The target was an acyl carrier protein from Flavobacteriaceae.

Target sequence: MKKDFLKNFESILDEEPNFKLEMNSKFRDLDEWDSLTALSLIVMLDEKYNVKLSGDQIKVFETLEDIFNIL

Starting nanobody, numbered sequentially along its chain: QVQLQESGGGLVQPGGSLRLSCAASGSITNIQMMGWYRQPPGKQREWVATILSNGKIYYADSVKGRFAISRDNAKNTVYLQMNDLKPEDTAVYYCNALIDGQNSWGQGTQVTVSS

All structures and effects were computational: prediction, not an assay, decided each outcome.

Trial 1 changed asparagine 54 to aspartate and lysine 56 to tyrosine in CDR2, and aspartate 100 to asparagine in CDR3. Asn54 had grazed target Asn69, Lys56 had formed a salt bridge with target Asp66, and Asp100 had made no lasting contact. Predicted binding was on par with that of the starting design, which remained the incumbent. The nanobody adopted a different pose, in which Asp54 paired with target Lys52 but lay near the like-charged target Asp46. Tyr56 also rested on that lysine, and Asn100 stayed free.

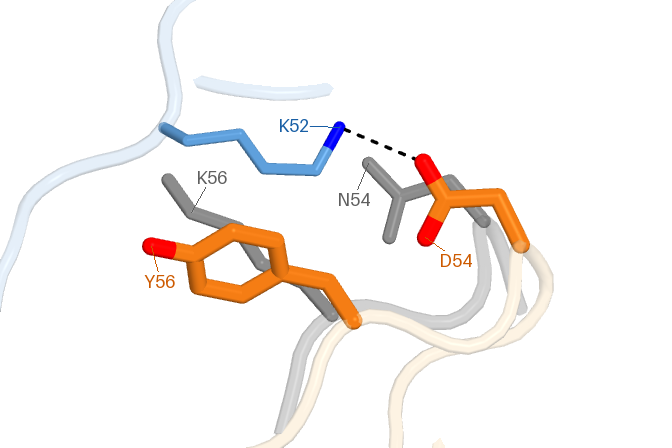
Asparagine 54 to aspartate and lysine 56 to tyrosine near target Lys52, with the old binder laid onto the new pose (old side chains gray, new orange, target residues blue). Throughout, dashed lines are the polar contacts of just the one model drawn; the text counts only contacts that most of the models share.

Trial 2 changed serine 53 to lysine in CDR2, where the serine had only brushed target Asn69. This likely left complex formation unaffected, and the incumbent stood. Lys53 found no stable partner, so little appeared to be gained or lost.

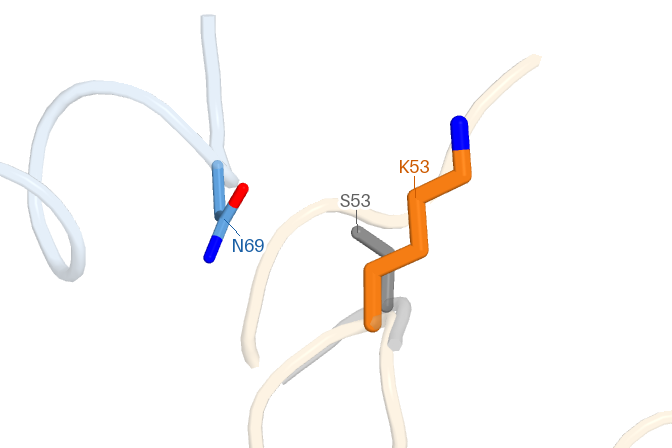
Serine 53 to lysine, with target Asn69.

Trial 3 changed leucine 52 to lysine in CDR2 and asparagine 96 to histidine in CDR3. Leu52 had lain against target Phe61 and Ile70, and Asn96 had hydrogen-bonded to target Gln57. Predicted binding deteriorated sharply, and the pair was discarded. No reliable pose emerged. A charge on a hydrophobic patch or a bulky ring at a close polar contact could each have been responsible.

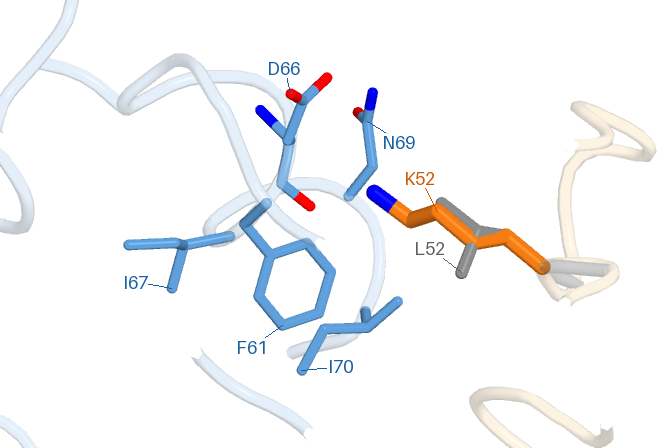
Leucine 52 to lysine laid onto the earlier design's pose, with target Phe61, Asp66, Ile67, Asn69 and Ile70.

Trial 4 changed glutamine 32 to asparagine in CDR1, and aspartate 100 to asparagine and asparagine 103 to glutamate in CDR3. Gln32 had touched target Ile70 and hydrogen-bonded to its backbone, Asp100 had been free, and Asn103 had touched and hydrogen-bonded to target Gln57. The modelled complex showed improved binding, and the variant became the incumbent. Asn32 preserved both contacts, Asn100 stayed free, and Glu103 hydrogen-bonded to target Ser54 while still lying against Gln57. New hydrogen bonds also joined binder Ser53 to the target's Asn69 backbone, and the binder's Ala97 backbone to target Gln57. This wider network may have outweighed some lost packing, although no single change could be credited.

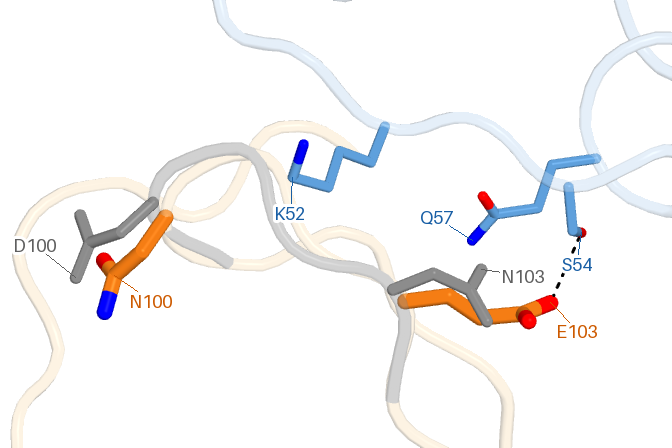
Asparagine 103 to glutamate and aspartate 100 to asparagine, with target Lys52, Ser54 and Gln57.

Trial 5 changed serine 53 to lysine and lysine 56 to tyrosine in CDR2. Ser53 had bonded to the backbone of target Asn69, and Lys56 had paired with target Asp66. The changes seemed to leave predicted affinity higher, and both were carried forward. Lys53 now lay along target Ile70 and hydrogen-bonded to the backbone of the terminal Leu71, while Tyr56 only grazed Asp66. The lysine's reach may have compensated for the lost salt bridge, but its neutral result in trial 2 suggested that any benefit depended on the surrounding changes.

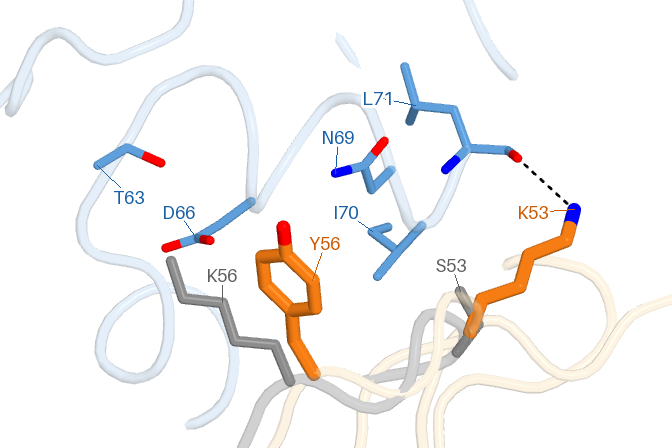
Serine 53 to lysine and lysine 56 to tyrosine, with target Thr63, Asp66, Asn69, Ile70 and Leu71.

Trial 6 changed asparagine 54 to glutamine, at a CDR2 position resting on target Asn69. As a result, computed affinity decreased greatly, and the asparagine was retained. Gln54 still touched Asn69, but binder Leu52, Lys53 and Leu98 lost packing on target Asp66, Ile70 and Leu53, respectively, while other contacts formed. The extra methylene may have shifted how the loop was seated.

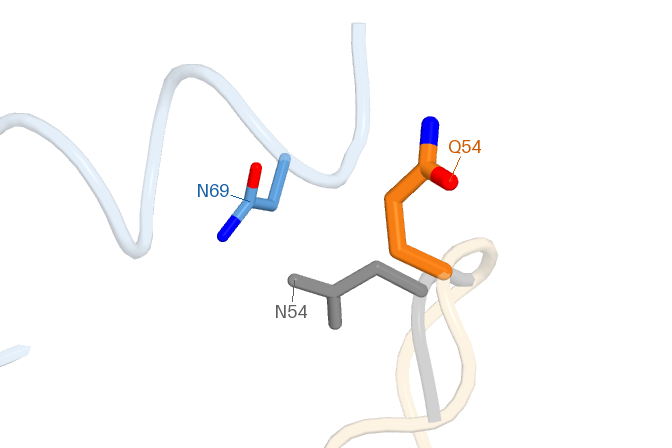
Asparagine 54 to glutamine, with target Asn69.

Trial 7 changed asparagine 32 to aspartate, at the CDR1 position that touched target Ile70 and bonded to its backbone. Predicted binding was far worse than that of the incumbent, which was kept. The variant could not be placed with confidence. Aspartate has nearly the same shape but lacks the amide's hydrogen-bond donor, and its charge was probably unwelcome near the end of an acidic target chain.

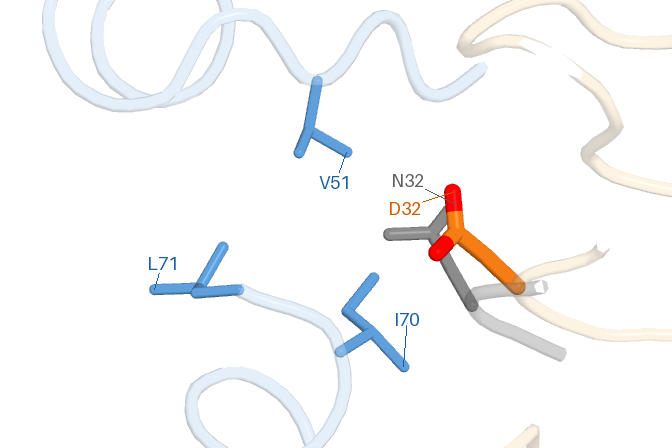
Asparagine 32 to aspartate, with target Val51, Ile70 and Leu71.

Trial 8 changed asparagine 32 to tyrosine in CDR1 and glutamate 103 to serine in CDR3. Asn32 had engaged target Ile70, and Glu103 target Ser54 and Gln57. These changes were predicted to disfavor complex formation strongly, and neither was kept. The pose was again uncertain. Tyrosine may have been too large for the amide's site, or serine too short to replace the glutamate.

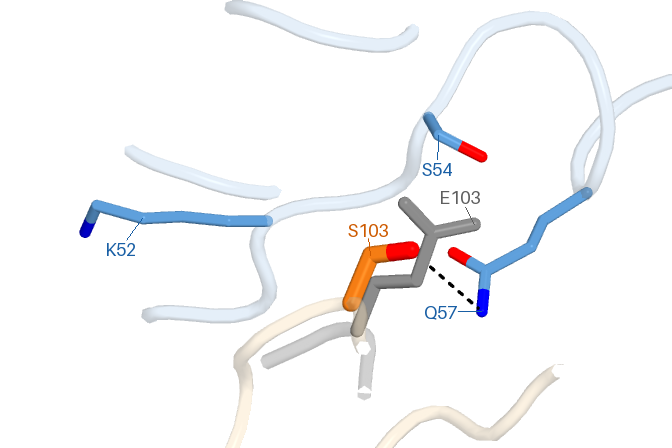
Glutamate 103 to serine, with target Lys52, Ser54 and Gln57.

Trial 9 changed lysine 53 to leucine in CDR2 and glycine 101 to glutamine in CDR3. Lys53 had contacted target Ile70 and Leu71, and Gly101 had shared a backbone hydrogen bond with target Lys52. Modelled binding deteriorated markedly, so the incumbent stayed. Gln101 kept the backbone bond and added contact with target Val51, whereas Leu53 had no lasting partner and binder Leu52 left target Asp66 and Ile70. A loosened CDR2 was a plausible cause, though the glutamine could also have contributed.

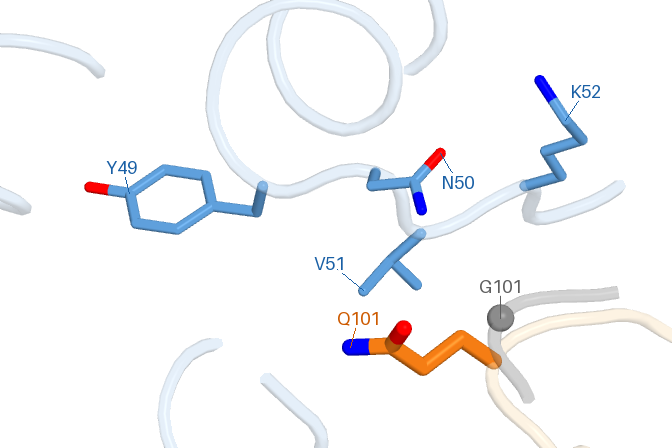
Glycine 101 to glutamine, with target Tyr49, Asn50, Val51 and Lys52.

Trial 10 changed leucine 52 to valine and asparagine 54 to isoleucine in CDR2, and glutamate 103 to leucine in CDR3. Leu52 had touched target Asp66 and Ile70, Asn54 target Asn69, and Glu103 target Ser54 and Gln57. The predicted complex showed severely impaired binding, and the set was dropped. Ile54 stayed on Asn69, but Val52 reached only Ile70, and Leu103 touched Gln57 with no bond to Ser54. Framework Tyr37 also lost its hold on target Asp56. The lost hydrogen bonds and reduced packing may have acted together.

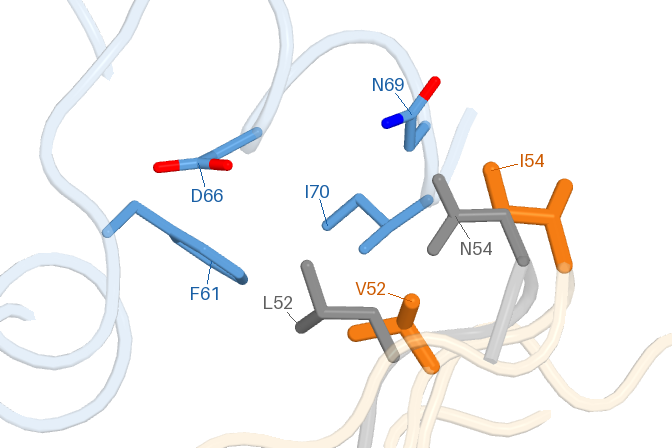
Leucine 52 to valine and asparagine 54 to isoleucine, with target Phe61, Asp66, Asn69 and Ile70.

Trial 11 changed threonine 50 to phenylalanine in CDR2 and asparagine 96 to serine in CDR3. Thr50 had rested on target Val60, and Asn96 had bonded to target Gln57. The pair appeared to leave predicted affinity much lower and was not adopted. Phe50 still met Val60, but Ser96 scarcely reached Gln57, and binder Ala97 lost its backbone bond to the same residue. Serine was probably too short, and the ring may have added crowding.

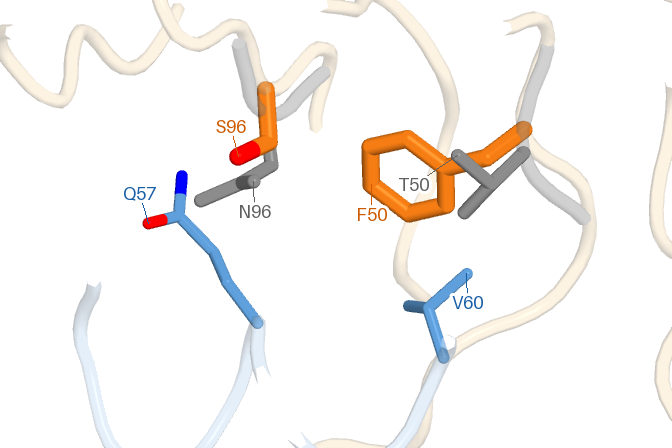
Threonine 50 to phenylalanine and asparagine 96 to serine, with target Gln57 and Val60.

Trial 12 changed threonine 50 to valine and asparagine 54 to threonine in CDR2, where the old residues had touched target Val60 and Asn69, respectively. Computed affinity increased, making this the incumbent. Both contacts persisted, and binder Met33, Trp47 and Tyr56 gained packing on target Ile70, Lys59 and Asn69, respectively, although Leu52 and Leu98 lost some. Valine replaces threonine's hydroxyl with a methyl, which plausibly suited the nonpolar Val60, while Thr54 remained compact and polar. Their contributions were not separated.

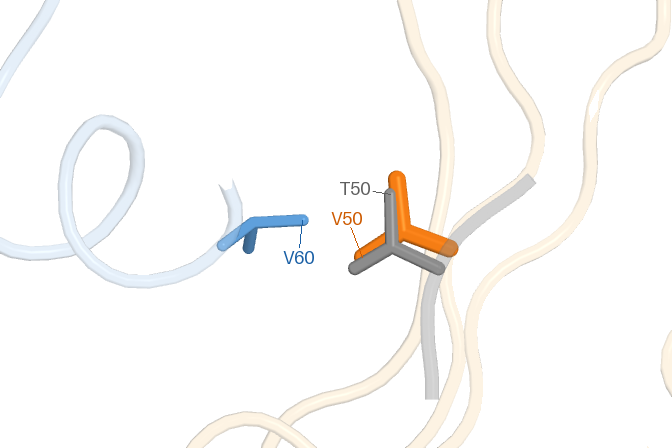
Threonine 50 to valine, with target Val60.

Trial 13 changed threonine 54 to tyrosine and tyrosine 58 to lysine in CDR2, and glycine 101 to valine in CDR3. Thr54 had touched target Asn69, Tyr58 had covered target Val60 and Asp66 with a hydrogen bond to the latter, and Gly101 had bonded to the backbone of target Lys52. Binding was predicted to be far worse than that of the incumbent, and all three were rejected. Yet Tyr54 added a bond to the target's Leu71 backbone, Lys58 formed a salt bridge with Asp66, and Val101 reached target Asn50 and Val51. The contacts did not explain the result.

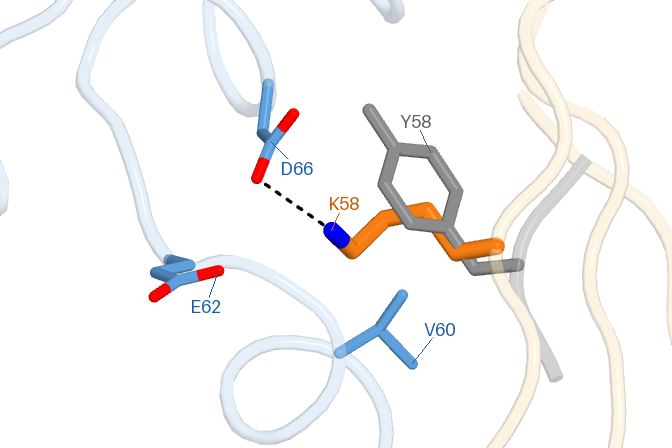
Tyrosine 58 to lysine, with target Val60, Glu62 and Asp66.

Trial 14 changed lysine 53 to isoleucine in CDR2 and glutamate 103 to leucine in CDR3. Lys53 had bonded to the backbone of target Leu71, and Glu103 had engaged target Ser54 and Gln57 while lying near the like-charged Asp56. The changes likely disfavored complex formation heavily and were set aside. No dependable pose was found. Neither new side chain could form a hydrogen bond, which presumably outweighed any relief of repulsion.

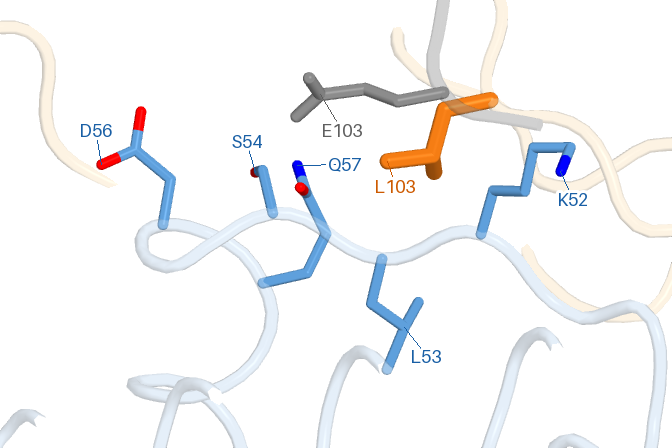
Glutamate 103 to leucine, with target Lys52, Leu53, Ser54, Asp56 and Gln57.

Trial 15 changed asparagine 32 to phenylalanine in CDR1 and tyrosine 56 to lysine in CDR2. Asn32 had held target Ile70, and Tyr56 had rested on target Asn69. Predicted binding deteriorated, and the incumbent remained. Lys56 restored the salt bridge with target Asp66, but Phe32 met target Val51 instead of Ile70, and binder Met33, Lys53 and Thr54 lost contacts with the target's last three residues. The salt bridge apparently could not make up for that loss.

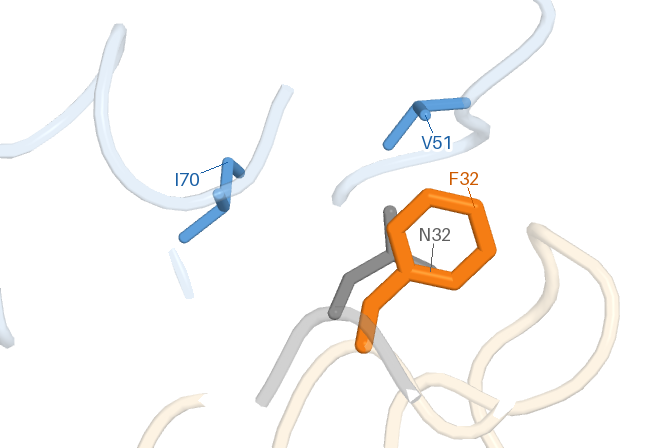
Asparagine 32 to phenylalanine, with target Val51 and Ile70.

Trial 16 changed leucine 52 to isoleucine, at the CDR2 position lying against target Phe61 and Ile70. The modelled complex showed improved binding, and the change was kept. Ile52 retained both partners and added target Asn69, and binder Tyr58 gained contact with Phe61, although Met33 and Tyr56 lost some packing. Moving the branch point probably improved the fit without sacrificing hydrophobic bulk.

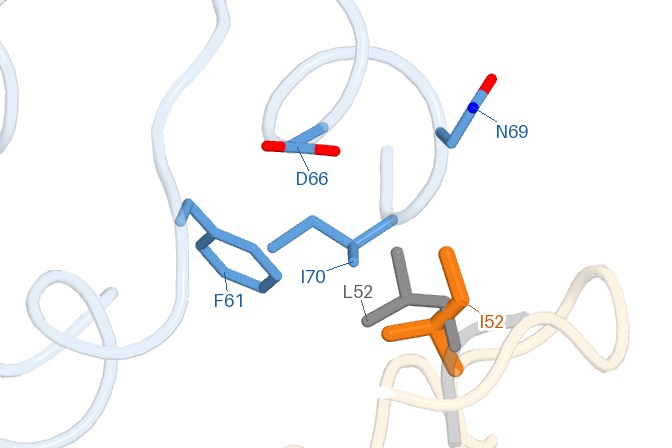
Leucine 52 to isoleucine, with target Phe61, Asp66, Asn69 and Ile70.

This last variant was the best overall, combining the changes from trials 4, 5, 12 and 16. It was predicted to bind far better than the starting design, with a confidently modelled interface.

Final sequence: QVQLQESGGGLVQPGGSLRLSCAASGSITNINMMGWYRQPPGKQREWVAVIIKTGYIYYADSVKGRFAISRDNAKNTVYLQMNDLKPEDTAVYYCNALINGQESWGQGTQVTVSS

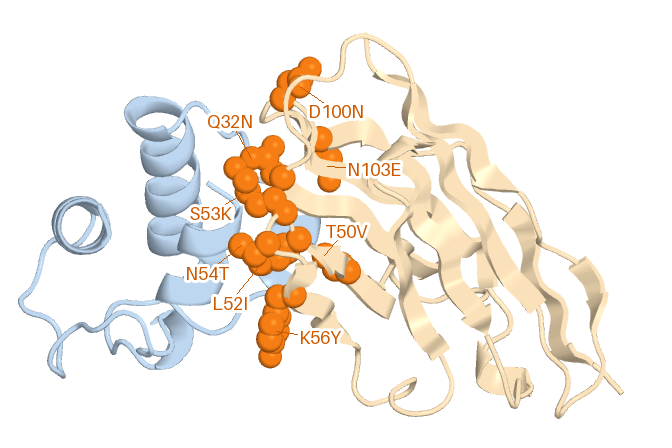
The final complex, with the target pale blue, the binder pale orange and side chains that differ from the start as orange spheres.

The predictions favored moderately sized aliphatic residues against the target's Val60, Phe61 and Ile70, supplied by binder Val50 and Ile52 and flanked by Met33, Trp47 and Tyr58. At the target's C-terminal end, they favored a neutral amide at binder position 32, a long hydrogen-bond donor at 53 and a compact polar residue at 54. Target Gln57 and Ser54 were served by binder Asn96, the Ala97 backbone and Glu103. Framework Tyr37 and Arg45 held target Asp56, and Gly101 paired with the backbone of target Lys52, whereas the salt bridge from binder position 56 was dispensable.

The clearest changes to avoid were aspartate at 32 and glutamine at 54, each of which sharply lowered predicted binding on its own. Rings at 32 or 50, lysine at 52 or 58, aliphatic residues at 53 or 103, and replacements of Asn96 or Gly101 appeared only in disfavored combinations, so their individual costs remained uncertain.